Editing a minibinder against single-stranded DNA-binding protein

The target was single-stranded DNA-binding protein, which coats exposed DNA strands during replication and repair. The site was a surface of beta strands and their connecting loops, carrying a mixture of aromatic, small polar and charged side chains.

Target sequence: MAGETIITVVGNLTADPELRFTQNGLPVASFTIASTPRSFDRTAQEWKDGDALFLRASCWREFAEHVAGSLTKGMRVIATGRLRQRAYQDREGVQRTAIELEVDEIGPSLRYATAQVTRAARTDGQQRPAASAPVEEQWATSEPPAGEWAGGFGDDTPF

Starting binder, 90 residues: SEKFEKLAKEFEDLMIEVIEKGLRDKAFELVKNKSESQRIALYNAYDNAYDYYENGEPEKAKEIFEFAAKLLFKEKDLEKFKDKLKELLQ

Co-folded model of the target and the binder:
Amino acid sequence: MAGETIITVVGNLTADPELRFTQNGLPVASFTIASTPRSFDRTAQEWKDGDALFLRASCWREFAEHVAGSLTKGMRVIATGRLRQRAYQDREGVQRTAIELEVDEIGPSLRYATAQVTRAARTDGQQRPAASAPVEEQWATSEPPAGEWAGGFGDDTPF
Amino acid sequence: SEKFEKLAKEFEDLMIEVIEKGLRDKAFELVKNKSESQRIALYNAYDNAYDYYENGEPEKAKEIFEFAAKLLFKEKDLEKFKDKLKELLQ
Repeated sequence: MAGETIITVVGNLTADPELRFTQNGLPVASFTIASTPRSFDRTAQEWKDGDALFLRASCWREFAEHVAGSLTKGMRVIATGRLRQRAYQDREGVQRTAIELEVDEIGPSLRYATAQVTRAARTDGQQRPAASAPVEEQWATSEPPAGEWAGGFGDDTPF
Repeated sequence: SEKFEKLAKEFEDLMIEVIEKGLRDKAFELVKNKSESQRIALYNAYDNAYDYYENGEPEKAKEIFEFAAKLLFKEKDLEKFKDKLKELLQ
């Protein structure tokens, strides 16, 4: 996908993400990020709000399930992704243009909050029994995953 | 303030009615004297809310208008816009 416009946006979710499934069972999560950047106005010697932006965002597959299960209304997030333009007709038949973000990565902003991270279960059709799953989080793994493990291990590196 | 929150709630309901009646362009004529950035931000909020509304999620559409009220309007401006919306929707 050469020539795509990649952006980073920081803002707050206006509502909980909506998780849906296509007719083929493909997960998609949809949400809106409200962003109001600020900049320092040296003439006025004060911080000023920049232009407000409401940006519709979506993500797909297993990532969508993680997003819908992790993020909630009001959370401040940092998202990166690809801008897309979509044409549609409104109810009166007028052609309209929407700008949307296809999210590649998103996380909670830690500027004003802390977070706990739990490693997601694998989706290859095998889920470890709950009793053997991590009791807290596993993103800094200390147990060997399937295959070989040596402290910085190669093919199944943890996070 | 309590007055602002009441105004924001009325604004949300009126904007949903604008969506339901297809009065987008007429509602936006009411803010043509605002800065380009304010108008663009309101258009952006409306388009996002419209999509939620069309997908059967009107409460999420209201939440967008709640954010928009707080981001884009001071109390006096919101009251003025709300009154103009009421006149449009009569």

All structures and binding outcomes described here were predicted by computer, and none was measured.

The starting binder met the target mainly through its third and fourth helices. Binder Asn44, Ala45, Ile64, Phe67 and Leu71 gathered around target Phe54, while acidic binder residues paired with target Arg20, Arg56, Lys73, Arg91 and Arg96. Each mutant was made from the best design so far, the incumbent, and compared with it. All edits were in the binder.

The first mutant, Asn44Leu, was computed to be unfavorable. Asn44, on helix 3, had rested against target Phe54, and with leucine there the binder had no reliable placement on the target. Leucine is ordinarily a good partner for an aromatic ring, so the result suggested that this position needed something other than added hydrophobic bulk.

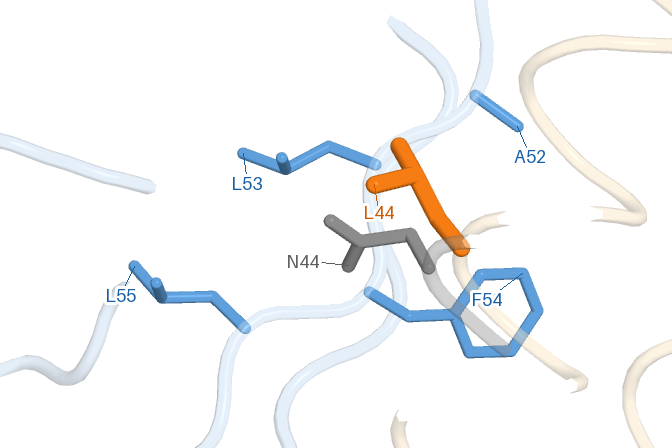
Asn44Leu beside target Ala52, Leu53, Phe54 and Leu55, with the old side chain in gray, the new one in orange and target residues in blue. In every panel, a dashed line is a polar contact in that particular model; the text counts only contacts that most of the models share.

Asn44Tyr + Ala68Ile was also computed to be unfavorable, and again the docking was uncertain. Ala68, on helix 4, had only grazed target Phe54, so both edits enlarged side chains near the same ring. Crowding was a plausible cause, although the two could not be judged separately. The starting design remained the incumbent.

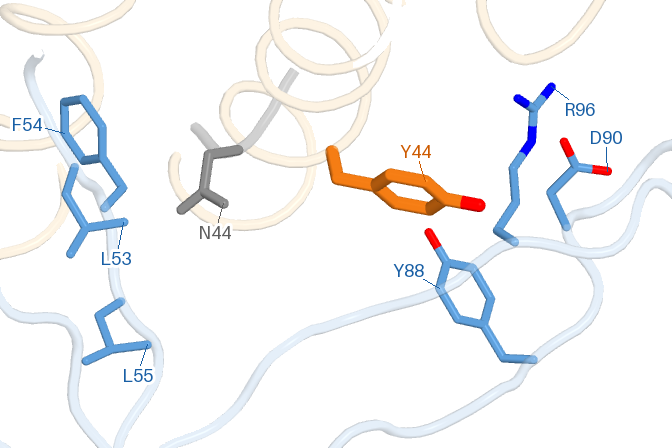
Asn44Tyr laid onto the earlier design's pose, with target Leu53, Phe54, Leu55, Tyr88, Asp90 and Arg96.

Glu63Asp was computed to be favorable and became the incumbent. On helix 4, the shorter acid did what the glutamate had done, lying against target Ala15 and Lys73 and forming a salt bridge with the lysine. Elsewhere, binder Asp25 lost its salt bridge to target Arg96, and binder Asp47 and Asn48 lost hydrogen bonds to target Tyr88 and Thr32, respectively. These contacts did not explain the gain.

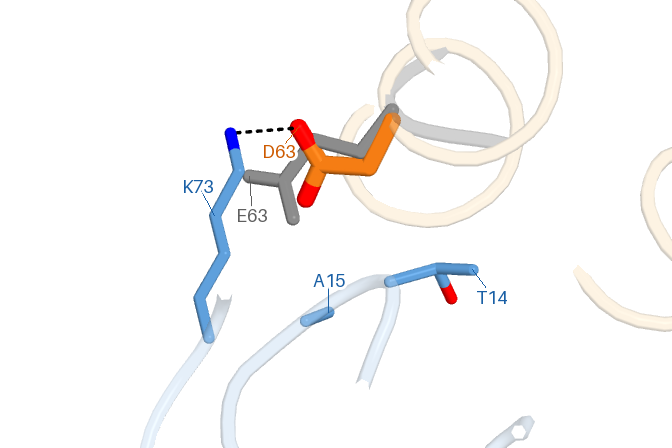
Glu63Asp with target Thr14, Ala15 and Lys73.

For Glu20Lys + Ser37Lys + Asp63Lys, the computed effect was strongly unfavorable, and no trustworthy complex emerged. In the incumbent, Glu20 on helix 1 had brushed target Arg91, Ser37 on helix 3 had hydrogen-bonded to target Asp51, and Asp63 had paired with target Lys73. Two of the new lysines thus replaced acids near positive target groups. Repulsion may have contributed, but no single edit could be blamed.

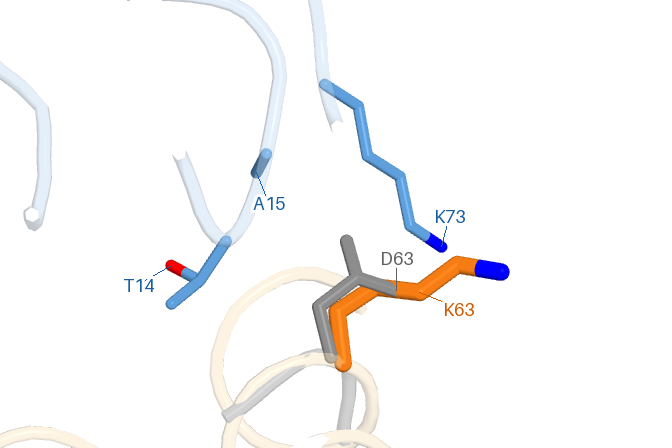
Asp63Lys laid onto the earlier design's pose, with target Thr14, Ala15 and Lys73.

Asn55Glu was computed to be strongly favorable and was carried forward. Asn55, at the end of helix 3, had made only glancing contact with target Arg20. The binder now shifted on the target, and the glutamate formed salt bridges with target Arg56 and Arg86. A carboxylate suits neighboring arginines, and this pairing probably anchored the new pose. With the shift, binder Asn44 gained a hydrogen bond to the backbone of target Ala52, binder Tyr50 reached target Asp90 and Arg96, and binder Arg24 left its like-charged neighbor, target Arg96.

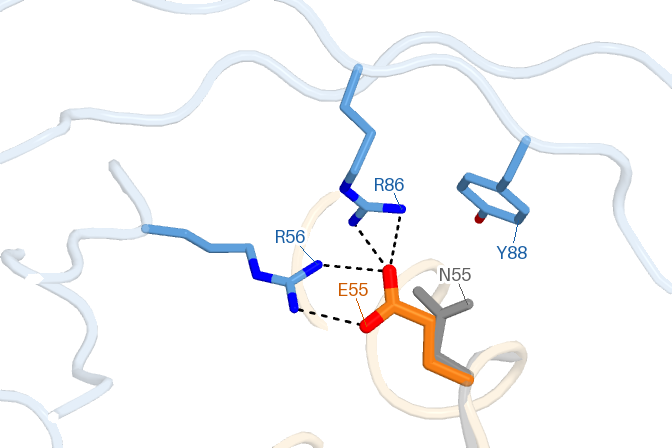
Asn55Glu with target Arg56, Arg86 and Tyr88, the old binder laid onto the new pose.

Next came Asp47Arg + Glu57Lys + Leu72Phe, which was computed to be very unfavorable. Asp47 on helix 3 had been at the fringe of target Arg96. Glu57, in the loop between helices 3 and 4, had formed a salt bridge with target Arg20 while sitting near the like charge of target Glu18. Leu72 on helix 4 had made no consistent target contact. The mutant had no dependable pose, so the cost of reversing two charges could not be separated from that of adding a ring.

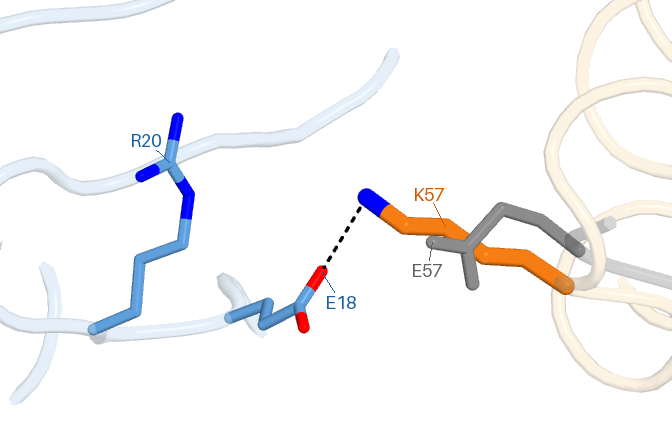
Glu57Lys with target Glu18 and Arg20.

Ser37Asn was computed to be about neutral, and the incumbent stood. The serine's hydrogen bond to target Asp51 gave way to one from the asparagine to the backbone of target Asp49. This end of helix 3 apparently accepted either small polar side chain.

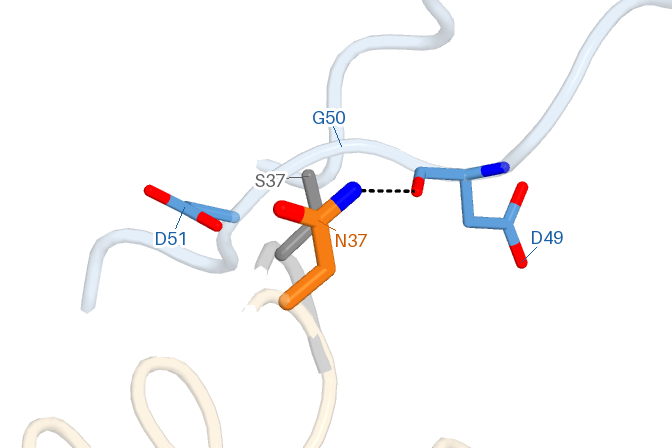
Ser37Asn with target Asp49, Gly50 and Asp51.

Glu54Asn likewise made little computed difference and was not kept. Glu54, on helix 3, had lain against target Tyr88, Asp90 and Arg91, with both a backbone hydrogen bond and a salt bridge to the arginine. Asparagine gave up the salt bridge but retained the hydrogen bond and the packing on Tyr88 and Asp90. Binder Ser37 and Ile64 also picked up contacts with target Asp49 and Thr32, respectively. Either this salt bridge was worth little, as is common on exposed loops, or the other contacts made up for it.

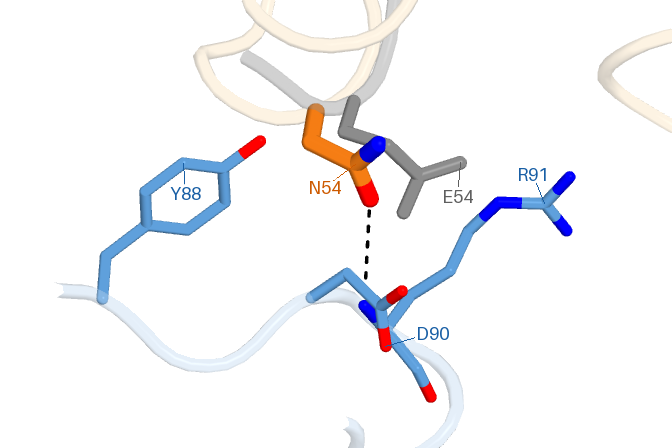
Glu54Asn with target Tyr88, Asp90 and Arg91.

The pair Asp25Ser + Asp51Leu was computed to be favorable and gave a new incumbent. Asp25, on helix 2, had no longer been making steady contact, whereas serine hydrogen-bonded to target Glu92, a partner that an acid would tend to repel. Binder Asp51, on helix 3, had held a hydrogen bond to target Tyr88 and a salt bridge to target Arg96. Leucine gave up both and packed on target Arg56 and Tyr88, where the arginine's aliphatic stem and the tyrosine ring offered nonpolar surface. The backbone at binder Glu20 and Arg24 gained hydrogen bonds to target Arg91 and Glu92, respectively, although Arg24 came close to Arg96 again, and binder Asn44 and Tyr50 lost the contacts gained in the earlier shift. Both edits made chemical sense, but the credit belonged to the pair.

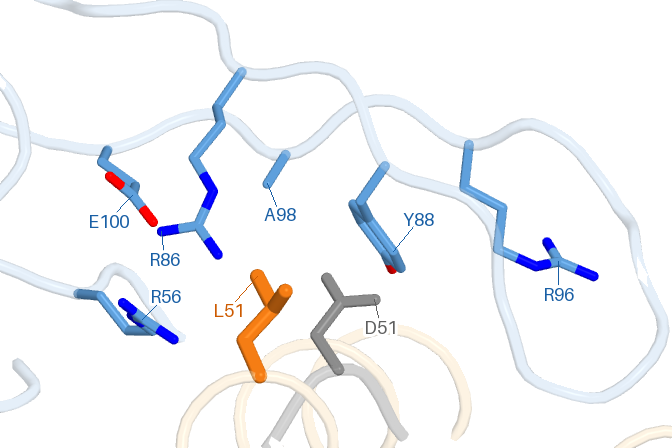
Asp51Leu with target Arg56, Arg86, Tyr88, Arg96, Ala98 and Glu100.

Asn48Ser was computed to be unfavorable. Asn48, in the middle of helix 3, had hydrogen-bonded to the backbone of target Phe54 and packed against both Phe54 and Arg56. Serine preserved the hydrogen bond and the arginine contact but no longer packed on the phenylalanine. The longer side chain therefore seemed to matter for filling space as well as for its polar group.

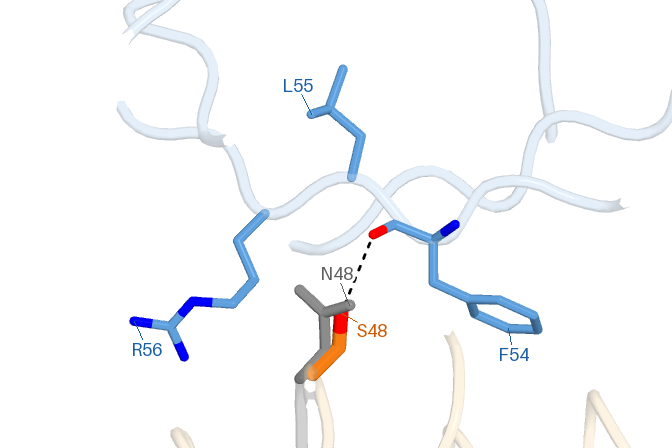
Asn48Ser with target Phe54, Leu55 and Arg56.

A strongly unfavorable result was computed for Arg24Lys + Asn44Ser + Asn48Ser, whose position on the target could not be settled. Arg24, on helix 2, had leaned on target Arg96 despite their shared charge, with its backbone bonded to target Glu92. Both asparagines had packed on target Phe54 and hydrogen-bonded to its backbone. Asn48Ser had already been costly alone, but the share of the other two edits in this larger loss was unresolved.

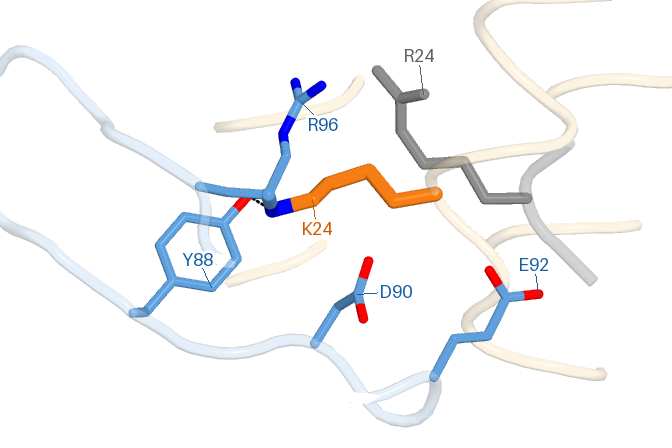
Arg24Lys with target Tyr88, Asp90, Glu92 and Arg96.

Asn44Ser + Glu57Arg + Lys60Met was computed to be favorable, and all three edits entered the incumbent. Ser44 kept the asparagine's packing and backbone hydrogen bond at target Phe54. In the loop, Arg57 turned a like-charge encounter with target Glu18 into a salt bridge and hydrogen-bonded to target Ser30, though it lay near the positive charges of target Arg20 and Arg56. On helix 4, Met60 surrendered the lysine's salt bridge to Glu18 and packed on Glu18 and Ser30, so position 57 had in effect taken over that pairing. Binder Ile40 also came to rest on target Asp51, and binder Asn48 gained a hydrogen bond to the backbone of target Arg56. Which edit contributed most was unknown. Lysine at 57 had been part of an unfavorable mutant, so positive charge there was no guarantee.

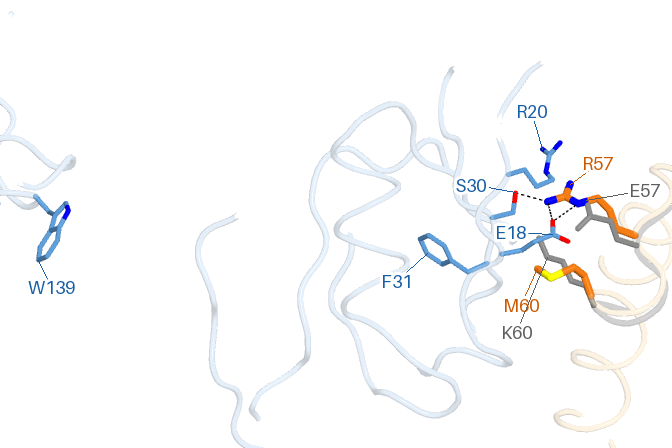
Glu57Arg + Lys60Met with target Glu18, Arg20, Ser30, Phe31 and Trp139.

The computed outcome of Ser44Phe was markedly unfavorable. The new ring packed on target Leu53 and Phe54, but the hydrogen bond to the Phe54 backbone was gone, as was the contact between binder Ile40 and target Asp51. Together with the leucine and tyrosine mutants, this suggested that helix 3 ran too close to the target strand here to welcome a large side chain.

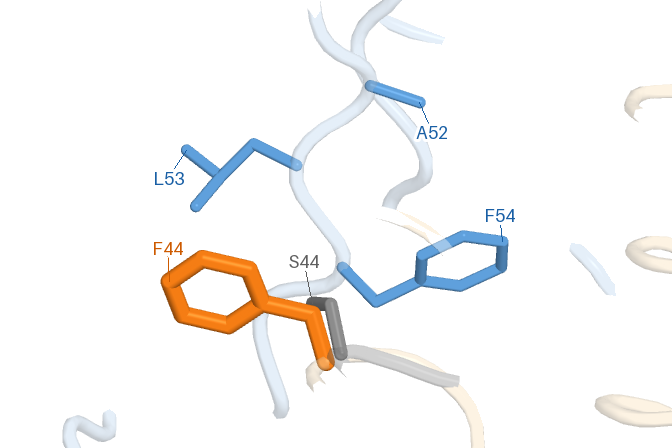
Ser44Phe with target Ala52, Leu53 and Phe54.

Arg57Tyr, too, was computed to be highly unfavorable. Tyrosine lay against target Glu18 and hydrogen-bonded to target Arg20, but lost the salt bridge to Glu18 and the hydrogen bond to target Ser30. Relief from the nearby positive charges evidently did not compensate. With methionine at 60, the arginine was probably needed as the partner for Glu18.

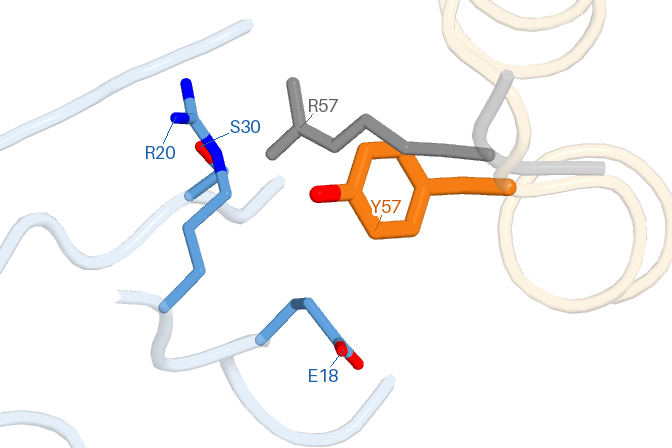
Arg57Tyr with target Glu18, Arg20 and Ser30.

Tyr53Phe was computed to be essentially neutral and was not adopted. Either ring, on helix 3, made only marginal contact with target Arg91, so the hydroxyl seemed to contribute little. Binder Arg57 gained some packing on target Arg20 without changing the outcome.

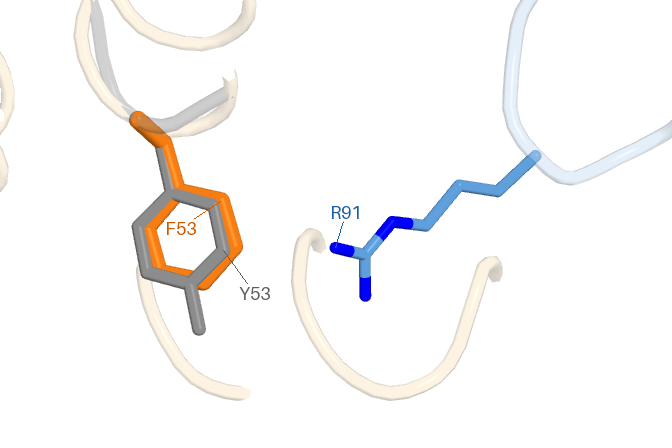
Tyr53Phe with target Arg91.

Ser44Thr was computed to be unfavorable, leaving the incumbent in place. Threonine retained the hydrogen bond to the backbone of target Phe54 but lost the serine's packing on that residue. The hydrogen bond alone was thus not enough, and the branch so close to the binder's backbone may have spoiled a snug fit.

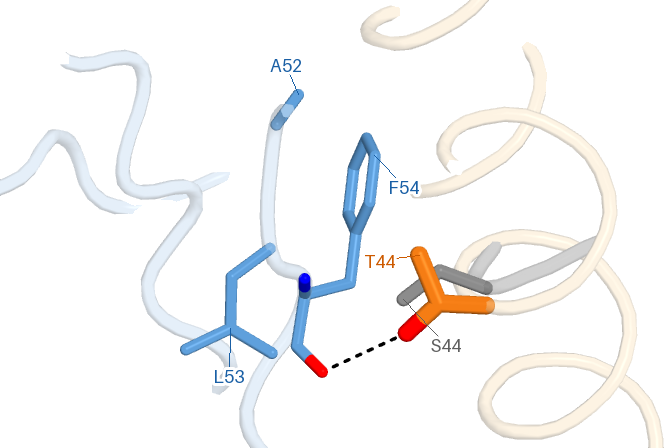
Ser44Thr with target Ala52, Leu53 and Phe54.

The best design overall carried Asp25Ser, Asn44Ser, Asp51Leu, Asn55Glu, Glu57Arg, Lys60Met and Glu63Asp. Its predicted binding was far more favorable than that of the starting design, and its interface was modelled with confidence.

Final binder: SEKFEKLAKEFEDLMIEVIEKGLRSKAFELVKNKSESQRIALYSAYDNAYLYYEEGRPEMAKDIFEFAAKLLFKEKDLEKFKDKLKELLQ

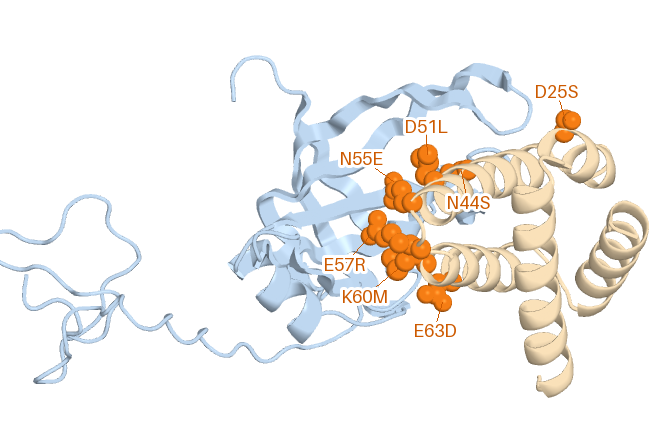
The whole final complex, with the target in pale blue, the binder in pale orange and the side chains that differ from the start as orange spheres.

The predictions favored a binder that enclosed target Phe54 with nonpolar side chains, here binder Ala45, Ile64, Phe67 and Leu71, although these were never varied. Beside them, compact polar residues reached the target strand's backbone while still packing on Phe54. Serine or asparagine served at binder position 44, and asparagine was preferred to serine at 48.

Around that center, the clearest predicted gain came from glutamate at binder position 55, facing target Arg56 and Arg86. Arginine at 57 was preferred to tyrosine opposite target Glu18 and Ser30, and aspartate to glutamate at 63. Leucine at 51 against target Arg56 and Tyr88, serine at 25 beside target Glu92, and methionine at 60 were favored as parts of combinations. Positions 37, 53 and 54 tolerated the conservative edits tried. The predictions argued against bulky or branched side chains at 44, against shortening 48, and, less specifically, against reversing several acids to bases at once on a face that met so many target arginines.